Side-chain substitutions in a minibinder against a fungal tautomerase-like protein

The target was a tautomerase cis-CaaD-like domain-containing protein from Mytilinidiaceae: MPFYDIHHHFPLDQTQRGEIASRITALHCTHFTTPSLFLNIRFTQDDAKNISTYVGGERVGINYIHAHIRPRKTPADSEVRELYNSLIIQIAAIWQDILGYSAYRETGSLETPMNPHSVFVLDDIAAGYEQGFLLPEAGGDKRWIEENMREFERRANAEAPCEDHDMQRLVKEIHAREDLS

The starting design was a 92-residue minibinder: SSFSLFLPAPIKKNNYYFPLFYLRNRRTGVGFMITIKVKPGESEEEARARLEKRFAVLAEDEDDIDDAVFEELLARLARALERLLELVRRRR

Here is the predicted structure of the unmutated complex.
Amino acid sequence: MPFYDIHHHFPLDQTQRGEIASRITALHCTHFTTPSLFLNIRFTQDDAKNISTYVGGERVGINYIHAHIRPRKTPADSEVRELYNSLIIQIAAIWQDILGYSAYRETGSLETPMNPHSVFVLDDIAAGYEQGFLLPEAGGDKRWIEENMREFERRANAEAPCEDHDMQRLVKEIHAREDLS
Amino acid sequence: SSFSLFLPAPIKKNNYYFPLFYLRNRRTGVGFMITIKVKPGESEEEARARLEKRFAVLAEDEDDIDDAVFEELLARLARALERLLELVRRRR
């Protein structure tokens, strides 16, 4: 139920975008027990002729990721920070595994991508609506699935022309993931 | 085959691990996620059996998984589980 906003300076082809999106989706589902249908990822390339990002007061093309997630109700801020830092480091590792690490610091080239320059977690999704459902609070996904399972199945079993392939995949995933059932 | 397998580092939740096996068909872009609950002291054989059972159910509905691809993917899943269980044991 997150939204990952991926901004990049370096061009990415559809294979690279798909692999990054797939791995971030799997990573998030591991961290937060989220059904994958409810992960949203967007890629936006900057305009090479009109770079609008600034670092240290200088205009530069950078690759950066904003992970918008639901706020977590945890007993300790340090536990929340450790969870977010784990997510951030692994997002950076996924990016580097697929696109290679930028040697910017070592070679000093502004044309070399900084991979990634930054990854921020923003726990700012106070409420949401996806696929016709109001979203649960963070950590409430399993109970929310139980409460809505009959409706998921009803939509997944709908016959043509009302077939709902998203719900079909959701129901299959719920049965395959022991952390969701 | 045209399938990729990605296994994120597992997260311990309430004294259990829930490894996630992400299998993606590169041709269609469709991904499948399988997670099993790894109990303390569970044998690799028990964990493998649950993983294989869940994969078999998913594979029945997948047009791009014939018998040869099925056996290939099972072998890859089994190897990935073995490596993950070794990693989990070392974190104690």

The site comprised a target helix running from Gly18 to His31, neighbours such as Ser36 and Ile94, and a highly charged stretch from Arg169 to Asp179. The binder laid its sheet against the helix, while its third strand and first helix met the charged stretch. All structures and binding outcomes described here were computed rather than measured. Each variant was built from, and compared with, the best design so far, termed the parent.

Serine in place of the binder's Thr35 was predicted to be highly unfavorable for binding. Thr35, in the third strand, had formed backbone hydrogen bonds with the target's Ala176 and Glu178 and rested against Arg177 and Asp179. The variant could not be placed reliably on the target. Serine keeps the hydroxyl but lacks the methyl group, so threonine's extra packing and preference for strands probably supported this pairing.

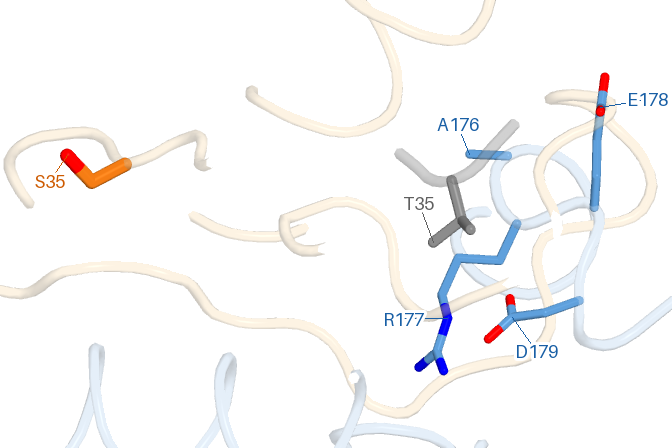
Serine (orange) in place of Thr35 (gray), with the variant overlaid on the parent's pose beside target residues Ala176 to Asp179 (blue). Throughout, dashed lines are the polar contacts of just the one model drawn; a bond that most other predictions lack is treated as absent in the text.

The variant with leucine in place of Phe6, tyrosine in place of Ile11 and glutamate in place of Asp61 showed greatly reduced predicted binding. In the parent, Phe6 of the first strand lay against the target's Arg23, Ala26 and Ile94. Of the two loop residues, Ile11 touched target Thr30 and His31, and Asp61 paired with Lys172. No dependable binding mode emerged, and the loss could not be assigned to one substitution.

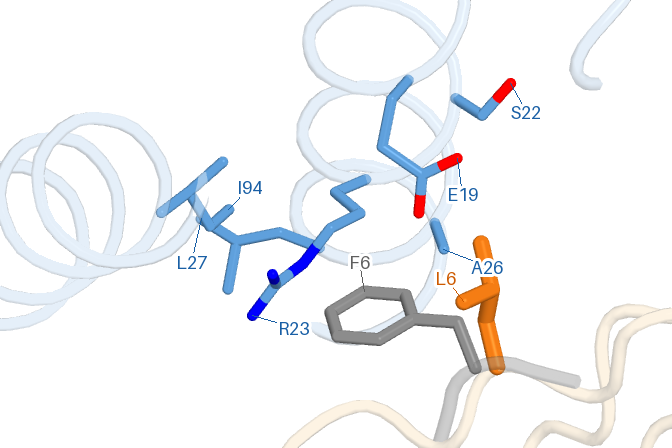
Leucine in place of Phe6, near the target's Arg23, Ala26 and Ile94.

Tyrosine in place of Arg24, valine in place of Ile36 and lysine in place of Arg50 together appeared to boost binding in the model. Arg24, in the second strand, had bonded to the target's Glu19 and Ser22. The tyrosine instead lay over Gly18 and Ser22, whose small size leaves room for a ring, and the binder's Arg26 took over the salt bridge to Glu19. Val36 and Lys50 largely gave up their predecessors' contacts with target Glu178, but the binder's Thr35 gained hydrogen bonds to the backbone of Glu178 and Asp179. All three substitutions were carried forward, their separate contributions unknown.

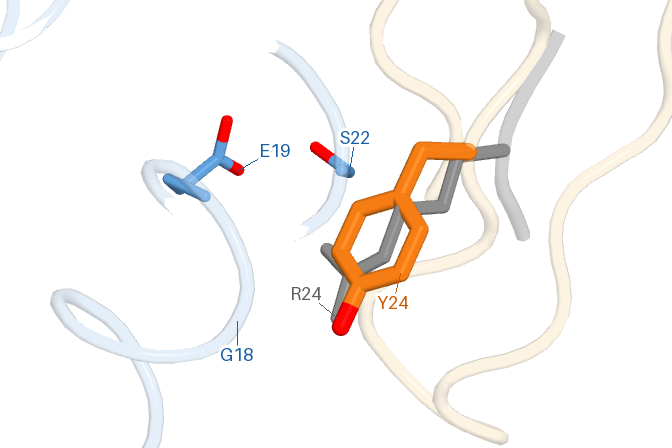
Tyrosine in place of Arg24, with the target's Gly18, Glu19 and Ser22.

With arginine in place of Lys13, leucine in place of Met33 and serine in place of Asp61, predicted binding fell short of the parent's. Met33, in the third strand, had reached both parts of the site. Leucine kept the target's Cys29, Ser36, Glu173 and Arg177 but lost Thr25 and Ala26, perhaps because it is shorter and branched. Arg13 moved its hydrogen bond from target Thr33 to the backbone of Thr30, Ser61 bonded to Lys172, and the binder's Phe6 left Ile94. Reduced packing was a plausible cause.

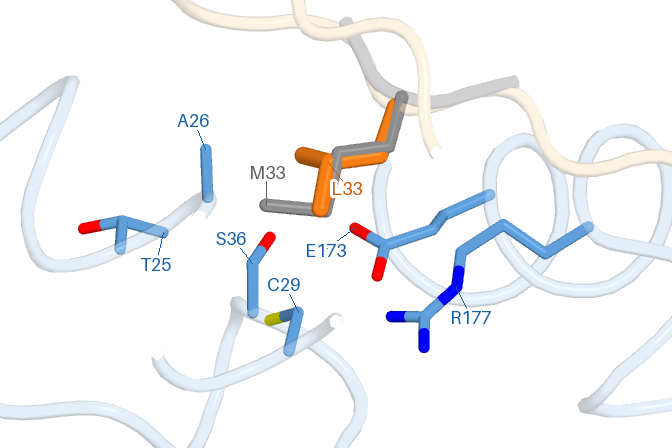
Leucine in place of Met33, among the target's Thr25, Ala26, Cys29, Ser36, Glu173 and Arg177.

The computed effect of tyrosine in place of Phe6 with leucine in place of Arg54 was strongly unfavorable. Tyr6 still met the target's Arg23 and Ala26, but not Ile94, a hydrophobic neighbour ill suited to a hydroxyl. Arg54, in the first helix, had formed a salt bridge with target Glu178 and a hydrogen bond to the His175 backbone, whereas leucine could only lean on Ala176 and Glu178. The binder's Arg26 also parted from Glu19. Either substitution could have been responsible.

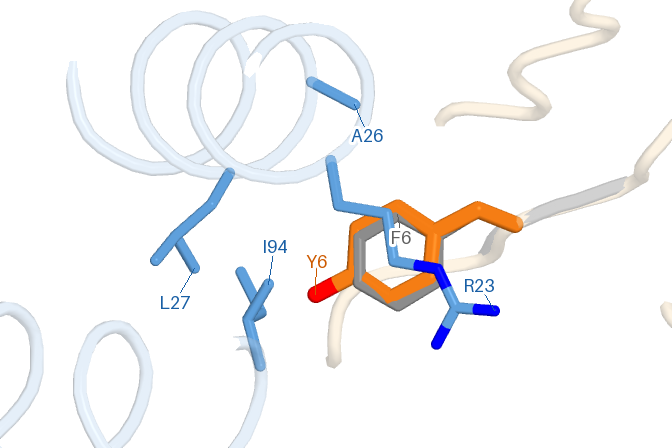
Tyrosine in place of Phe6, beside the target's Arg23, Ala26, Leu27 and Ile94.

The variant carrying methionine in place of Phe6 and leucine in place of Lys37 showed much weaker modelled binding. Its position on the target was uncertain. Methionine removed the flat ring at position 6, while leucine removed a positive charge from the loop whose backbone had bonded to the target's acidic Glu178. The two effects could not be separated.

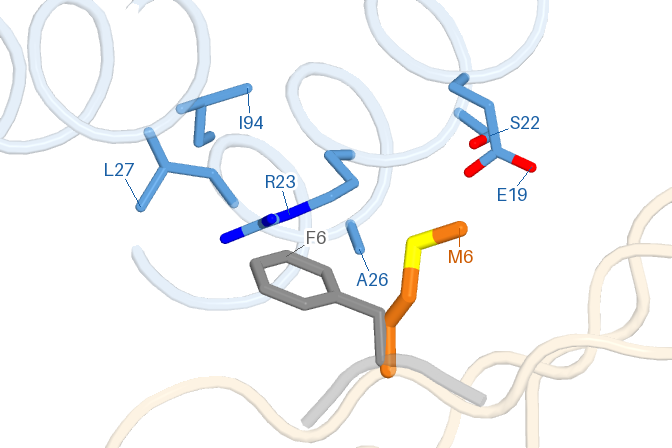
Methionine in place of Phe6, near the target's Arg23, Ala26 and Ile94.

According to the calculations, arginine in place of Ser4 with isoleucine in place of Arg54 appeared to compromise binding. Arg4, in the first strand, turned a glancing contact with the target's Glu19 into a salt bridge, but the binder's Arg26 lost its own, so one pairing merely replaced another. Isoleucine, like leucine, touched target Ala176 and Glu178 without arginine's polar bonds, which again suggested that charge mattered here. The binder's Phe6 also shifted from Ala26 and Ile94 toward Ser22.

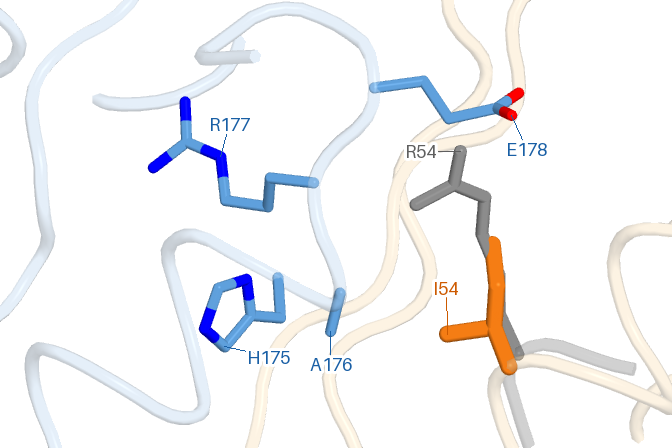
Isoleucine in place of Arg54, with target residues His175 to Glu178.

With valine in place of Pro10, predicted binding dropped far below that of the parent. This loop proline had only grazed the target's Thr30, and valine made no lasting contact, so local packing did not explain the result. Elsewhere, the binder's Phe6, Leu20 and Arg26 lost target Ile94, Ala26 and Glu19, respectively. Proline's rigid backbone may have held the loop in a shape that seated the sheet.

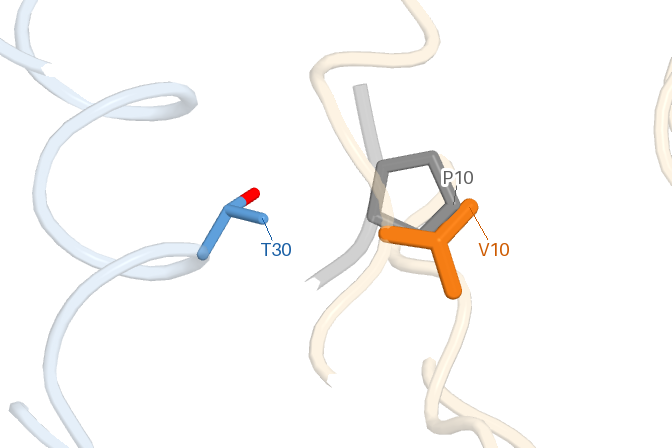
Valine in place of Pro10, near the target's Thr30.

Combining arginine in place of Tyr24, arginine in place of Lys37 and tryptophan in place of Arg54 was computed to be very unfavorable. No credible complex was obtained. The variant gave up the ring over the target's Gly18 and Ser22 and altered two neighbours of Glu178, one to a bulky, uncharged side chain. Arg24 had been compatible with a defined pose in the starting design, which cast more suspicion on the other two.

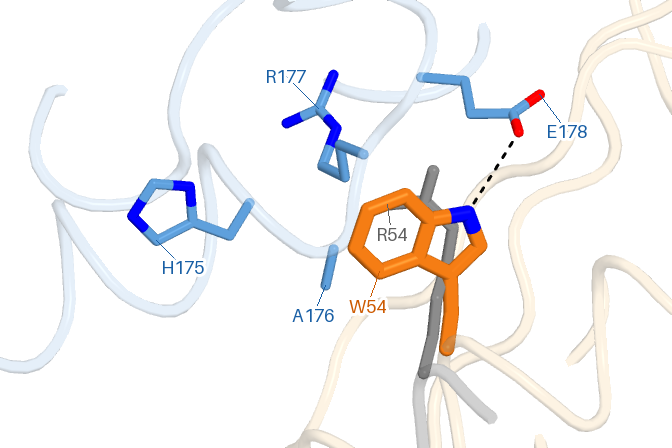
Tryptophan in place of Arg54, with target residues His175 to Glu178.

The variant with isoleucine in place of Pro8, alanine in place of Phe18 and threonine in place of Val30 showed sharply reduced predicted binding. In the loop, Ile8 kept the target's Ala26 and Thr30 but lost Leu27. Ala18 was too small to reproduce the ring's packing against target Glu178 and Asp179, and the new threonine lost a marginal contact with Arg169. The binder's Phe6 and Arg26 also lost contacts, and its Lys37 approached the like-charged Lys142 of the target, so the damage seemed widely spread.

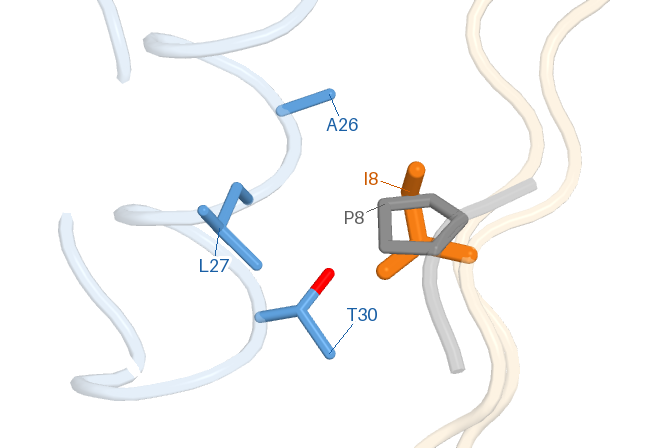
Isoleucine in place of Pro8, against the target's Ala26, Leu27 and Thr30.

In the model, arginine in place of Lys13 with isoleucine in place of Val57 appeared to strengthen binding. Arg13 simply retained the hydrogen bond to the target's Thr33. Val57, in the first helix, had made no persistent contact, whereas the larger isoleucine reached target His175. The binder's Arg54 and Leu58 regained contact with Ala176, and the backbone of its Glu60 bonded to Lys172, suggesting a closer fit of the helix. Both substitutions entered the parent.

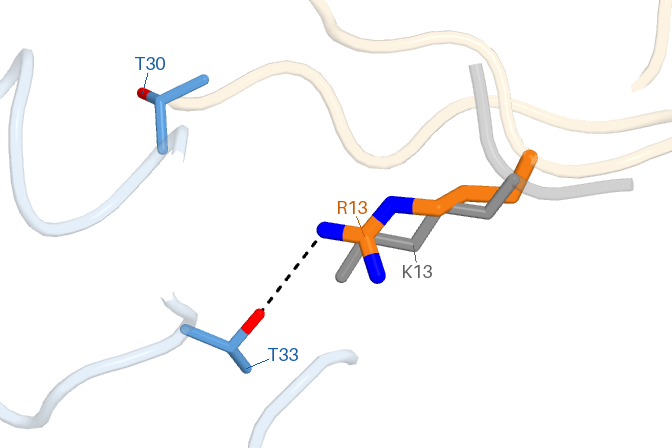
Arginine in place of Lys13, with the target's Thr30 and Thr33.

With methionine in place of Ile34, predicted binding surpassed the parent's. This third-strand isoleucine had scarcely reached the target's Ala176 and Arg177, but the longer, flexible methionine settled against Ala176. The binder's Ile11, Lys50 and Ile57 gained contacts with target Thr30, Glu178 and Lys172, respectively. Better packing apparently outweighed the loss of bonds from its Arg54 to His175 and its Glu62 to Lys172. Met34 was retained.

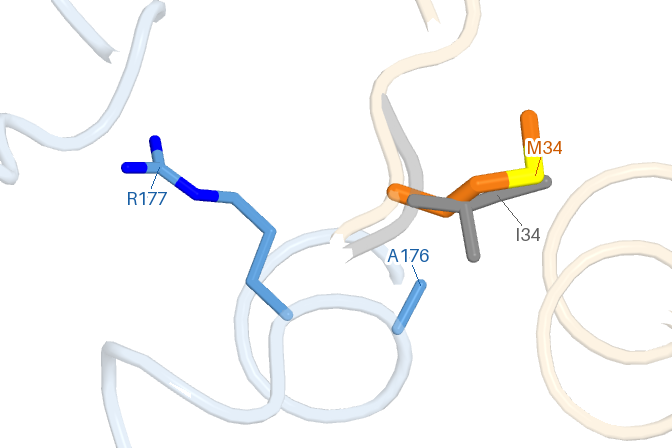
Methionine in place of Ile34, beside the target's Ala176 and Arg177.

Aspartate in place of Gly31, arginine in place of Lys37 and glutamine in place of Ile57 had a strongly unfavorable computed effect. Asp31, in the third strand, exchanged a backbone hydrogen bond to the target's Arg169 for a salt bridge, and Arg37 reproduced lysine's contacts with Glu178. The polar Gln57 lost the packing against target Lys172 and His175, and the binder's Tyr24 left Gly18 and Ser22. The new salt bridge evidently did not compensate, although no single cause was isolated.

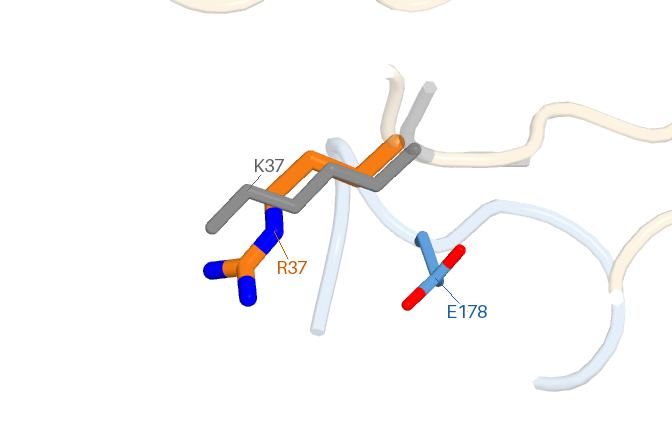
Arginine in place of Lys37, with the target's Glu178.

The variant with asparagine in place of Leu58 showed far poorer predicted binding. Leu58, in the first helix, had rested on the target's Lys172 and Ala176, and without it no convincing arrangement of the complex was found. Asparagine is polar and a poor helix former, so it may have disturbed both this hydrophobic contact and the helix itself.

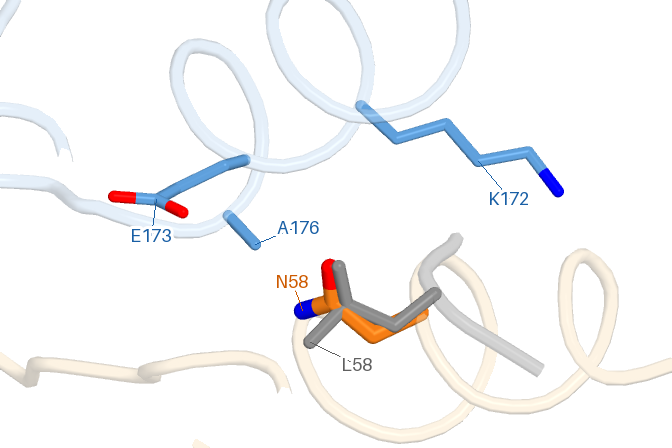
Asparagine in place of Leu58, overlaid on the parent's pose near the target's Lys172, Glu173 and Ala176.

Lysine in place of Arg13 appeared to be neutral for predicted binding. Arginine had by now only brushed the target's Thr30 and His31, and lysine restored the hydrogen bond to Thr33 without evident benefit. The parent was kept. This tolerance suggested that Ile57 had supplied the earlier gain shared with Arg13.

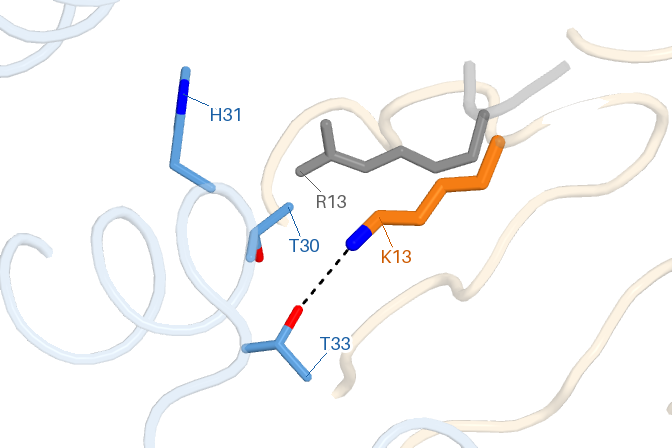
Lysine in place of Arg13, with the target's Thr30, His31 and Thr33.

The best design overall therefore carried Arg13, Tyr24, Met34, Val36, Lys50 and Ile57. It had a confidently modelled interface and was predicted to bind far better than the starting design.

Its sequence was: SSFSLFLPAPIKRNNYYFPLFYLYNRRTGVGFMMTVKVKPGESEEEARAKLEKRFAILAEDEDDIDDAVFEELLARLARALERLLELVRRRR

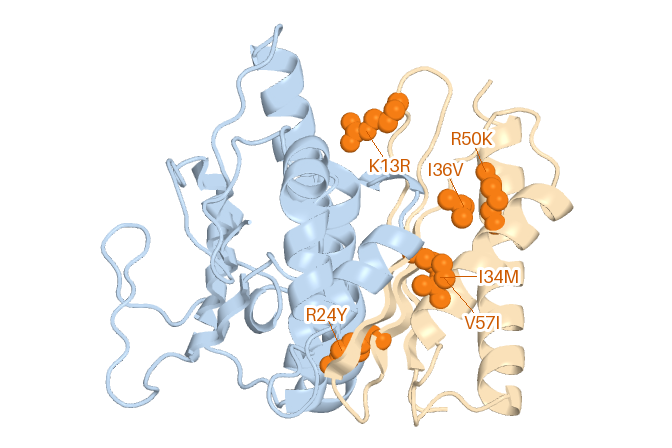
The final complex, with the target in pale blue, the binder in pale orange and side chains that differ from the start as orange spheres.

The predictions favored a binder that paired its third strand with the target's Ala176 to Asp179 through Thr35 and surrounded Ala176, Lys172 and His175 with the hydrophobic Met34, Ile57 and Leu58. They also favored the rigid Pro10 in the neighbouring sheet's loop. Less certainly, because these positions never changed alone, they favored Phe6 and Tyr24 as rings on the target helix, Pro8 and Phe18 for loop packing, the long Met33 between the two parts of the site, and the positive Arg54 beside target Glu178. Position 13 accepted lysine or arginine. The changes to avoid were shrinking Thr35, replacing Pro10, making the hydrophobic face of the binder's helix polar, and accepting a new salt bridge at the expense of established packing.